The starting design was an antibody Fv modelled against large ribosomal subunit protein uL24 from Candidatus Uhrbacteria, and it sat on strands and loops near the target's C-terminus. All structures were computed, and each outcome is a predicted shift in binding rather than a measurement.

Target sequence: MTIKTGDNVKILLGKDRGKVGKVVQIFPAYQKVVVEGLNMMKKHLKKRGKQAGKKIEYASPMHISNVALVGKDGKTAGRIGVSTTEKDGKIHKHRVLRHAGAEEVIE

Starting design: VH: QVQLVQSGAEVKKPGESLKISCKGSGYTFTNNDIGWVRQKPGKGLEWVGIIDLEDGDTRYSPSFQGLVTFSADKSSSTAYLQWSSLQASDTAIYYCARLIDPLDPDSKEVWGQGTTVTVSS VL: QSVLTQPPSASGTPGQRVTISCSGGSSDLRNYAFNWYQQLPATAPKLLIYNNDERQSGVSDRFSGSKSGTSASLAISGLQSVDEADYFCAAGSIPNFIFLFGGGTKLTVL

In silico complex, binder last:
């Protein structure tokens, strides 16, 4: 899973389509991410003993197929690739964002 | 069928203004960026710049910064390239191109047929 | 004077494999994606390869691209007479959406 906590992503489907947010949690085994303030769901917590019932809101995980990485400009969405560099005979790999024949290194 | 149809050839004198057009059809016009490319007679390709049709943001090649202006009319699905004062060195064919949408695996880059601009005294 | 240097010409016979090189002189090009265009006489350019090695939808699998450091290569296998054209490499960078074009290579099919 190439999306990391701290990445900015654009939502591709659903009620938040087109919005950009920061990844605050990842679930590699489920291929899901939590994006801050997006995919908000409501949950009604039932009354228990003396505690009154209440409604809470939370950012629900979403599948990585529904998000796209966004570049350093906070706007340009694209696909994740890998670029390699060679320094002193050693291979170094970096994540890159690719958009329409252009790329940008993303660490 | 995705198409970009550009306006007809132009013959101008140095110092005159010009606005050429690039009309898109067969797709939702704002889904893709429009790039502009120049080709001088007998020469290779030169990048002019790009306009993001969702928000109107423009990025110009350093060689063209301050020399041309991009704009678009979303209601007519038309992008524009404009000069305020043409020079003889602006003589070239100018292409518009609809760039690939990286989030659509079936997206293709599509080019207009080009607009020939001749600037001479 | 192009930042990207291509041989001015290349040739091959039908059925052969031909490669066209594209060499950058600046280490900054390591952060650029390479693309390849075909231009037939009196027509607009056509994108063949983008993002170094991705073939555009509808482009024959006889065309392939690769990148090594600041250089790129276009390979054409099973050469056909219809492949006779000018070929341009381009290098693209997302910051400011800068694209640099090579000077072009005229391919002749013998």
């Amino acid at each position: 899973m190439t999306i990391k906590t701290g990445d900015n992503v654009k939502i591709l489907l659903g009620k938040d389509r087109g919005k950009v947010g920061k990844v605050v949690q990842i679930f590699p085994a489920y291929q899901k991410v939590v994006v801050e303030g997006l995919n908000m769901m409501k949950k009604h917590l039932k009354k228990r003993g003396k505690q009154a019932g209440k409604k809470i809101e939370y950012a629900s995980p979403m599948h990585i197929s529904n998000v796209a990485l966004v570049g350093k400009d906070g706007k340009t969405a694209g696909r994740i690739g890998v670029s390699t560099t060679e320094k002193d005979g050693k291979i170094h790999k970096h994540r890159v964002l690719r958009h329409a024949g252009a790329e940008e290194v993303i660490e | 069928q995705v198409q970009l149809v550009q306006s007809g050839a132009e013959v101008k004198k140095p110092g005159e203004s010009l606005k050429i057009s690039c009309k898109g059809s067969g797709y939702t016009f704002t889904n893709n960026d429009i790039g502009w490319v120049r080709q001088k007679p007998g020469k290779g390709l030169e990048w002019v710049g790009i306009i993001d049709l969702e928000d109107g943001d423009t990025r110009y090649s350093p060689s063209f910064q301050g020399l041309v202006t991009f704009s678009a009319d979303k209601s007519s699905s038309t992008a524009y390239l404009q000069w305020s004062s043409l020079q003889a060195s602006d003589t070239a064919i100018y292409y518009c191109a609809r760039l690939i949408d990286p989030l659509d695996p079936d997206s293709k880059e599509v080019w207009g047929q080009g607009t020939t601009v001749t600037v001479s005294s | 004077q192009s930042v990207l240097t291509q041989p001015p010409s290349a040739s091959g016979t039908p059925g052969q494999r031909v490669t066209i090189s594209c060499s950058g002189g600046s280490s900054d090009l390591r952060n650029y994606a390479f693309n390849w265009y075909q231009q037939l006489p009196a027509t607009a350019p056509k994108l063949l390869i983008y993002n170094n090695d991705e073939r555009q939808s509808g482009v024959s699998d006889r065309f392939s691209g690769s990148k090594s450091g600041t250089s790129a290569s276009l390979a054409i296998s099973g050469l056909q007479s219809v492949d006779e054209a000018d070929y341009f490499c381009a290098a693209g960078s997302i910051p400011n959406f800068i694209f640099l074009f090579g000077g072009g290579t005229k391919l002749t099919v013998l």

Numbering runs sequentially along each chain. Binder residues carry HC (heavy chain) or LC (light chain), and all others are the target's. HC D52, D55 and D57 formed salt bridges with K75, HC D33 hydrogen-bonded to H99, and CDR-H3 lay against A68, G78, R79, H99 and A100. The light chain covered L97 to V105, with the backbones of LC G92 and I94 hydrogen-bonded to that of E103. Each candidate was compared with its parent, the best design up to that point.

The first candidate changed LC G to S at position 92, S to G at 93 and P to L at 95. LC G92 had paired with the E103 backbone, LC S93 had grazed A102 and E103, and LC P95 had rested on E104. Computed binding went down sharply, and no reliable pose emerged. Altering glycine and proline together may have reshaped CDR-L3.

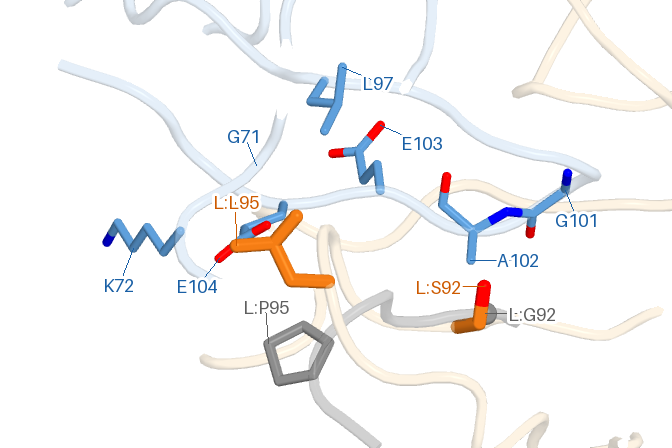
LC P95L and G92S overlaid on the parent's pose near target G101 to E104, with old side chains gray, new ones orange and target residues blue. Here and below, any dashes link polar atoms that lie close in one sampled model; only those that persist from model to model count as bonds in the text.

Next came L to P at HC position 53, a CDR-H2 residue without lasting target contact. It was predicted to bind better and became the parent. The proline made no steady contact either, so contacts did not explain the gain, though it may have stiffened the loop facing K75.

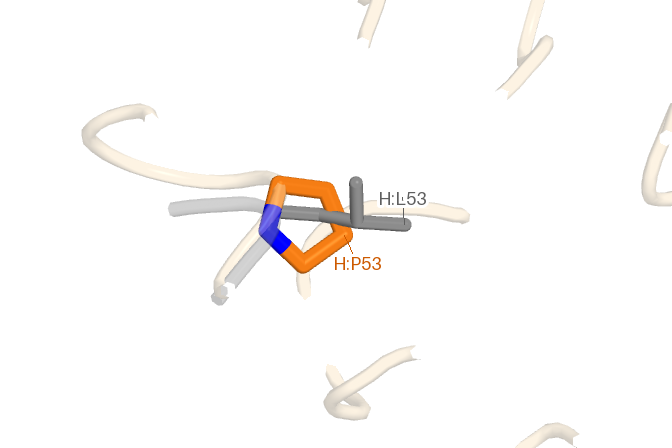
HC L53P, with no target residue near enough to be drawn.

Two LC substitutions followed, Y to W at framework position 50 and I to Y at 94. LC Y50 had brushed R79 and G101, while LC I94 had nestled against T76, L97 to H99 and A102 to E104. The predicted effect was strongly negative, leaving the placement uncertain. Either larger ring could have crowded the interface.

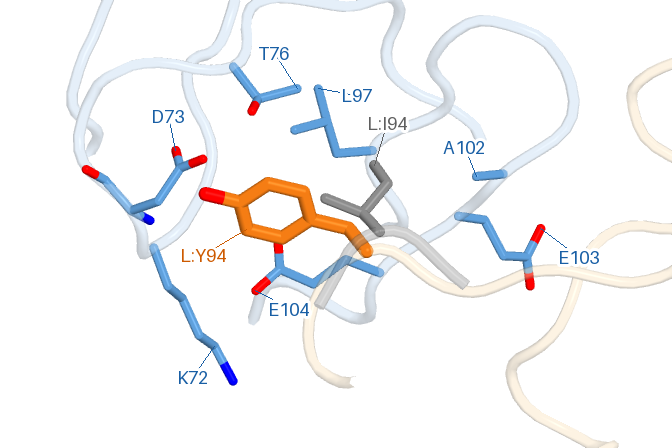
LC I94Y overlaid on the parent's pose among target T76, L97 and A102 to E104.

Another candidate paired G to L at LC position 92 with P to K at 95, residues that had met the E103 backbone and E104, respectively. This was expected to reduce affinity greatly, and it gave no dependable pose. A distorted CDR-L3 was again plausible.

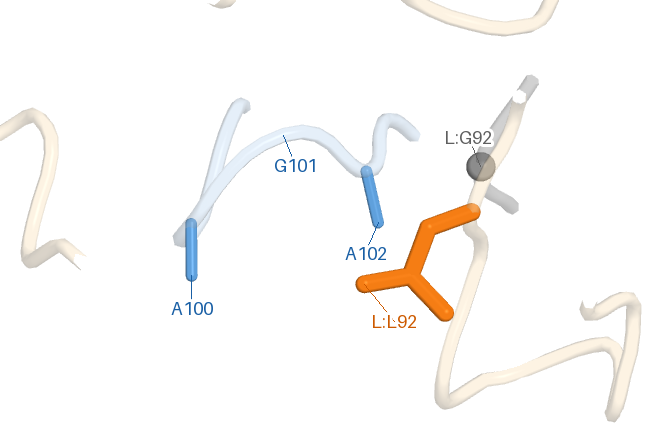
LC G92L overlaid on the parent's pose beside target A100, G101 and A102.

The LC then took N to Q at position 35, N to S at 51 and I to F at 94. Both asparagines had hydrogen-bonded to the G101 backbone, LC N51 had also touched R98, and LC I94 had lain between L97 and E104. The candidate was predicted to bind far worse, with no settled pose. Altered hydrogen-bond reach or aromatic bulk could have been responsible.

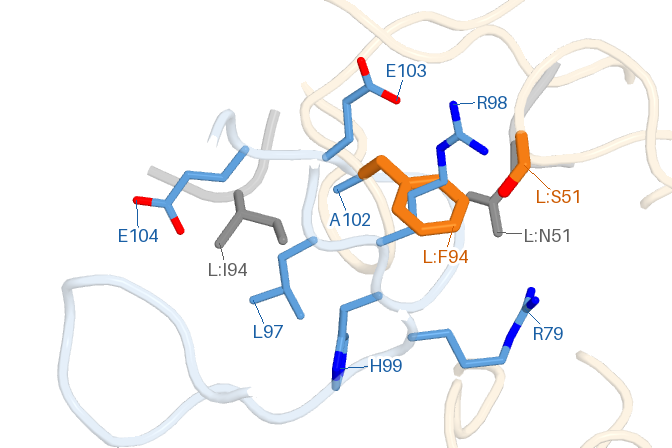
LC I94F and N51S overlaid on the parent's pose near target R79, L97 to H99 and A102 to E104.

P to W at HC position 102 came with I to N at LC position 94. The proline had lain against G78 and H99, and the isoleucine against L97 and its neighbors. The pair was predicted to be severely damaging, and the pose became unreliable. Tryptophan may have been too large, or asparagine too polar.

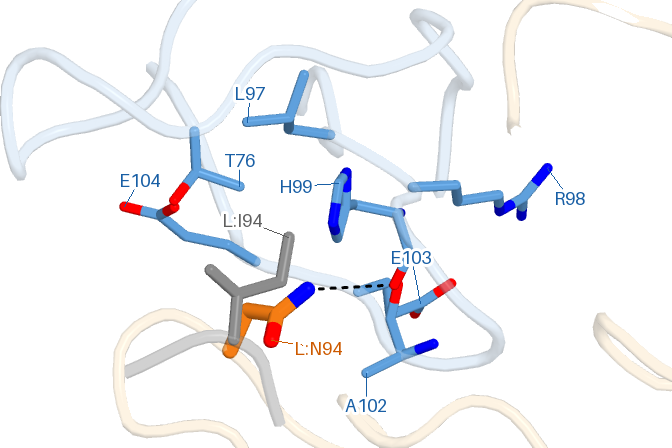
LC I94N with target T76, L97 to H99 and A102 to E104.

A further LC candidate combined Y to W at position 32, S to D at 93 and F to Y at 97. LC Y32 and S93 had skimmed E103, the latter also A102, and LC F97 had leaned on T76 and H99. Computed binding fell steeply, without a trustworthy pose. An aspartate beside E103 might have been repelled, but it was not tested alone.

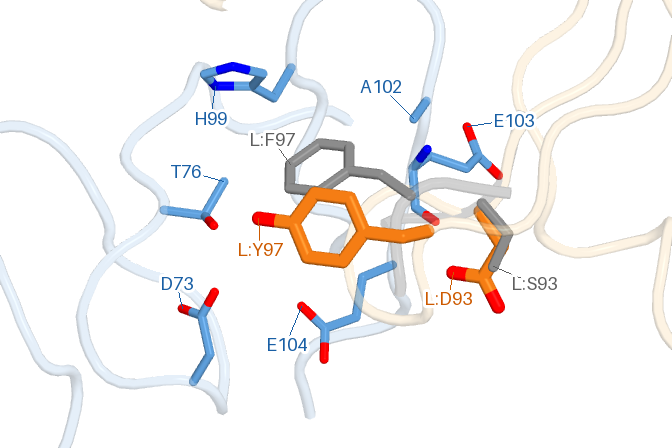
LC F97Y and S93D overlaid on the parent's pose near target T76, H99 and E103.

P to K at LC position 95 was then made alone, replacing the ring that rested on E104. It was predicted to bind much worse and yielded no credible pose, enough to account for the earlier result with LC L92. Since lysine could in principle have paired with E104, the proline's hold on loop shape probably mattered more than charge.

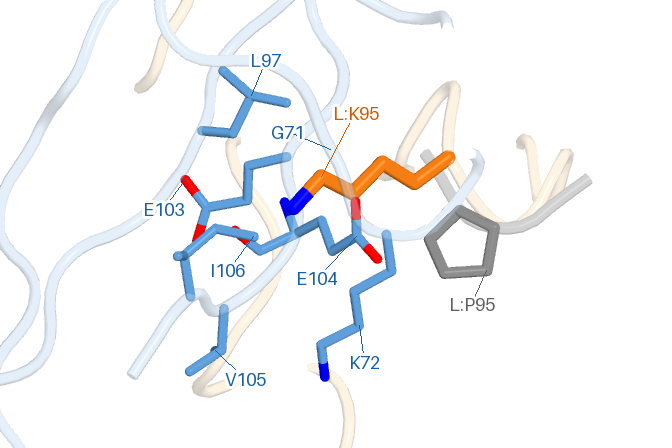
LC P95K overlaid on the parent's pose near target K72, E103 and E104.

N to A at LC position 31 shortened a CDR-L1 side chain that touched V105. The predicted effect was heavily negative, and the binder could not be placed with confidence. That contact hardly explained so large a loss, so the asparagine may also have supported its own loop.

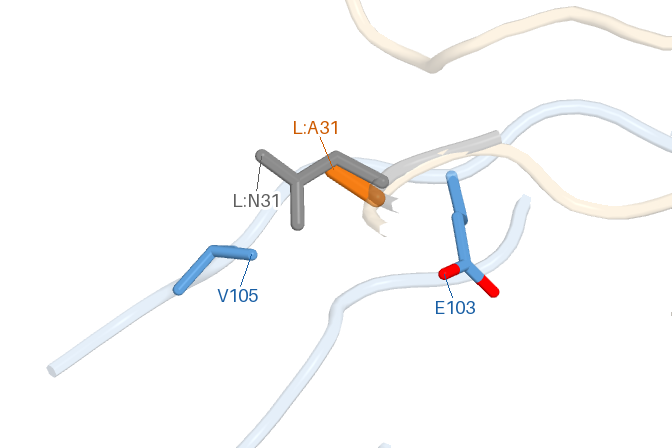
LC N31A overlaid on the parent's pose beside target E103 and V105.

D to E at HC position 33 was joined by F to K at LC position 99. The aspartate had hydrogen-bonded to H99, and the phenylalanine had covered G101 and A102. Computed binding went up, making this the parent. HC E33 kept the hydrogen bond and also packed against H99, perhaps through its extra length, while LC K99 bonded to the A100 backbone. LC F97 traded T76 for A100, LC I94 left R98, and LC N51 lost its bond to G101. Neither substitution could be credited alone.

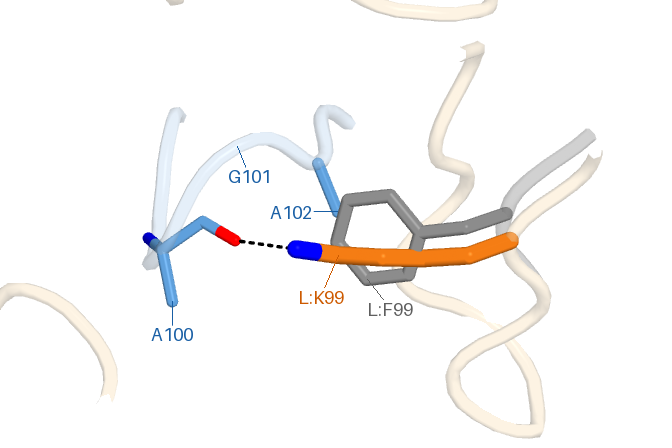
LC F99K beside target A100, G101 and A102.

The next candidate carried P to E at HC position 102, which had touched G78 and H99, and Y to R at LC position 32, on the fringe of E103. It was expected to reduce affinity substantially. HC E102 gained a salt bridge to R79 and a hydrogen bond to the G101 backbone, but LC R32 still only grazed E103. Both LC K67's salt bridge and LC G92's backbone bond to E103 disappeared, which may have outweighed the gains.

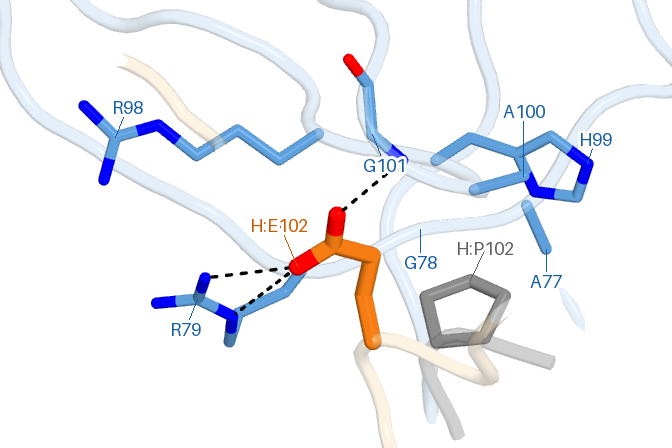
HC P102E among target R79 and R98 to G101.

D to N at HC position 57, a salt-bridge partner of K75, accompanied A to Y at LC position 33, which had sat against A102 and E103. The candidate was predicted to bind far worse, and no clear pose remained. The missing charge or a ring in an alanine-sized space could each have contributed.

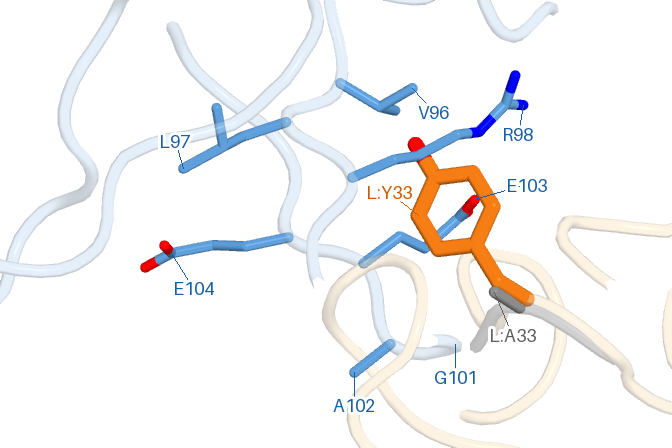
LC A33Y overlaid on the parent's pose near target R98, A102 and E103.

P to E at HC position 102 and Y to R at LC position 32 returned, now with G to S at LC position 92, whose backbone had bonded to E103. Computed binding went down, though less than with the pair alone. HC E102 again reached R79 and LC S92 touched A102, but the bonds from LC positions 67 and 92 to E103 were absent, and LC P95 left E104. The serine apparently softened the loss here, perhaps through its added packing.

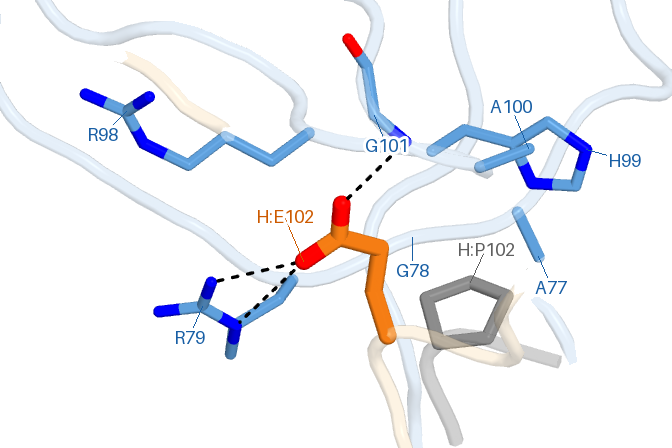
HC P102E in this combination, with target R79 and R98 to G101.

D to N at HC position 57 was also combined with P to D at LC position 95, replacing partners of K75 and E104, respectively. The predicted effect was strongly negative, with no convincing pose. Losing the proline's constraint, placing an acid beside E104 and weakening the attraction to K75 were all possible causes.

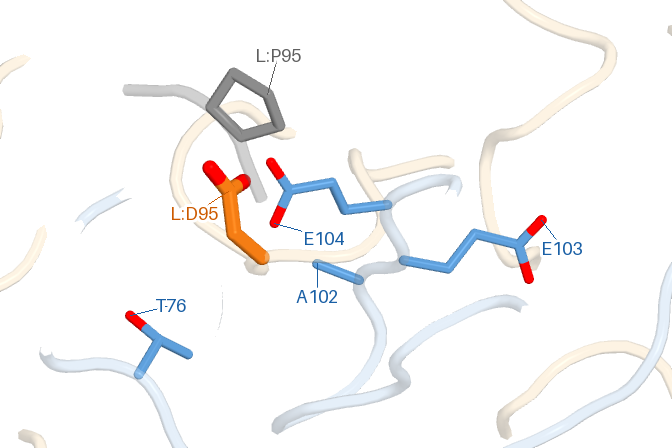
LC P95D overlaid on the parent's pose near target T76, E103 and E104.

In the LC, N to Q at position 35 came with F to L at 97. The asparagine had bonded to G101, and the ring had contacted H99, A100 and A102. This was predicted to be highly damaging. LC Q35 preserved the G101 contacts, but LC L97 only brushed T76 and H99, and LC K99 lost its bond to A100. Reduced aromatic packing was the likelier cause, though it was not isolated.

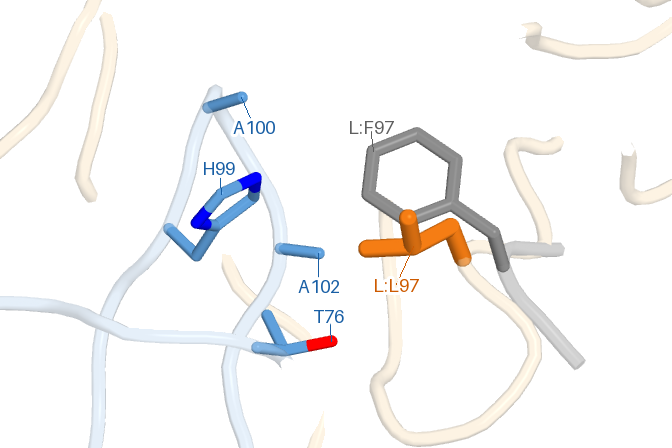
LC F97L with target T76, H99, A100 and A102.

Another candidate made P to D at HC position 102, I to L at LC position 94 and K back to F at LC position 99. The old residues had met G78 and H99, the patch around L97, and the A100 backbone, respectively. It was expected to enhance affinity and became the parent. HC D102 touched H99 and hydrogen-bonded to the A100 backbone and, through its own backbone, to R79. LC L94 gave up T76 and H99 but held L97 and A102 to E104, including the backbone bond. LC F99 regained G101 and A102, while HC I100 reached A100 and LC F97 left A100 and A102. Added polar bonding with conserved aliphatic packing may have helped, but the contributions were inseparable.

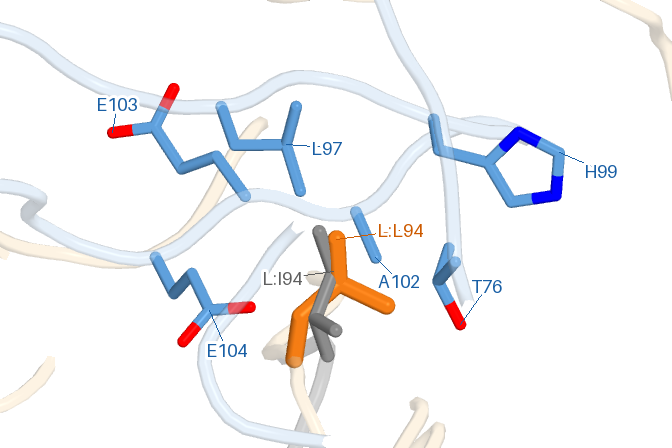
LC I94L among target T76, L97, H99 and A102 to E104.

L to D at LC position 94 replaced the side chain lying against L97 and A102 to E104. Computed binding dropped sharply, and no reliable pose was found. The acid probably sacrificed nonpolar contact while facing repulsion from E103 and E104.

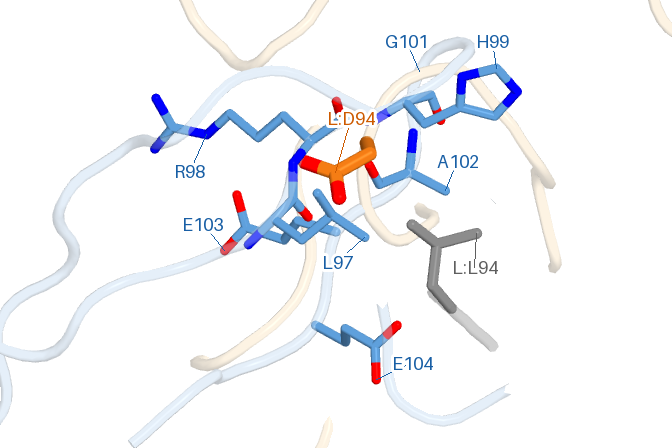
LC L94D overlaid on the parent's pose near target L97, E103 and E104.

N to R at LC position 31, beside V105, was combined with P to A at LC position 95, then touching D73 and E104. The candidate was predicted to bind much worse, with an uncertain pose. Both positions had been sensitive alone, so either could have unsettled its loop.

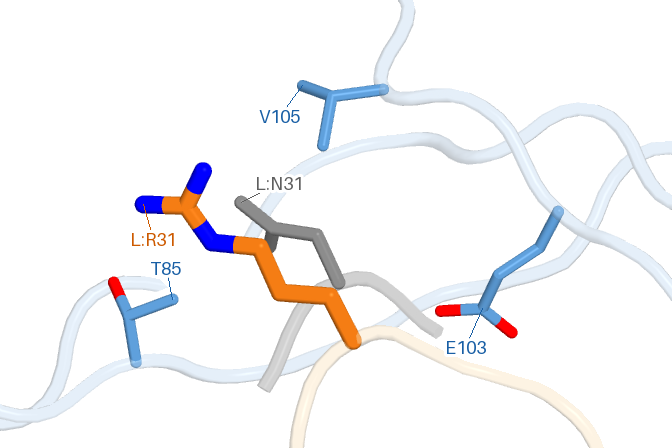
LC N31R near target T85, E103 and V105.

The best design overall was predicted to bind far better than the start, with a confidently modelled interface. It retained L to P at HC position 53, D to E at HC 33, P to D at HC 102 and I to L at LC 94, with LC F99 restored.

Final design: VH: QVQLVQSGAEVKKPGESLKISCKGSGYTFTNNEIGWVRQKPGKGLEWVGIIDPEDGDTRYSPSFQGLVTFSADKSSSTAYLQWSSLQASDTAIYYCARLIDDLDPDSKEVWGQGTTVTVSS VL: QSVLTQPPSASGTPGQRVTISCSGGSSDLRNYAFNWYQQLPATAPKLLIYNNDERQSGVSDRFSGSKSGTSASLAISGLQSVDEADYFCAAGSLPNFIFLFGGGTKLTVL

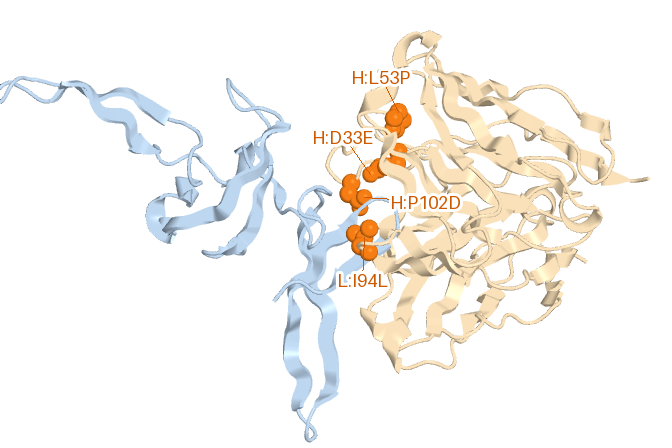
The final complex, with the target pale blue, the binder pale orange and side chains differing from the start as orange spheres.

Taken together, the predictions favored a close fit along target L97 to V105, anchored by backbone pairing with E103. That meant a branched aliphatic residue at LC 94, proline at LC 95 and asparagine at LC 31. Small residues at LC 33 and 92, asparagine at LC 35 and phenylalanines at LC 97 and 99 completed the fit, although their individual roles were not isolated.

On the HC, the favored design had proline at 53, glutamate at 33 and aspartate at 102 around H99, and aspartates at 52, 55 and 57 around K75. HC R59 paired with D73, despite lying near the like charge of K75, and LC E54 paired with R79. The predictions argued against an acid at LC 94, replacing LC P95 or trimming LC N31 and, less directly, against aromatic bulk at LC 33 or 94 and new salt bridges gained at the expense of the bonds to E103.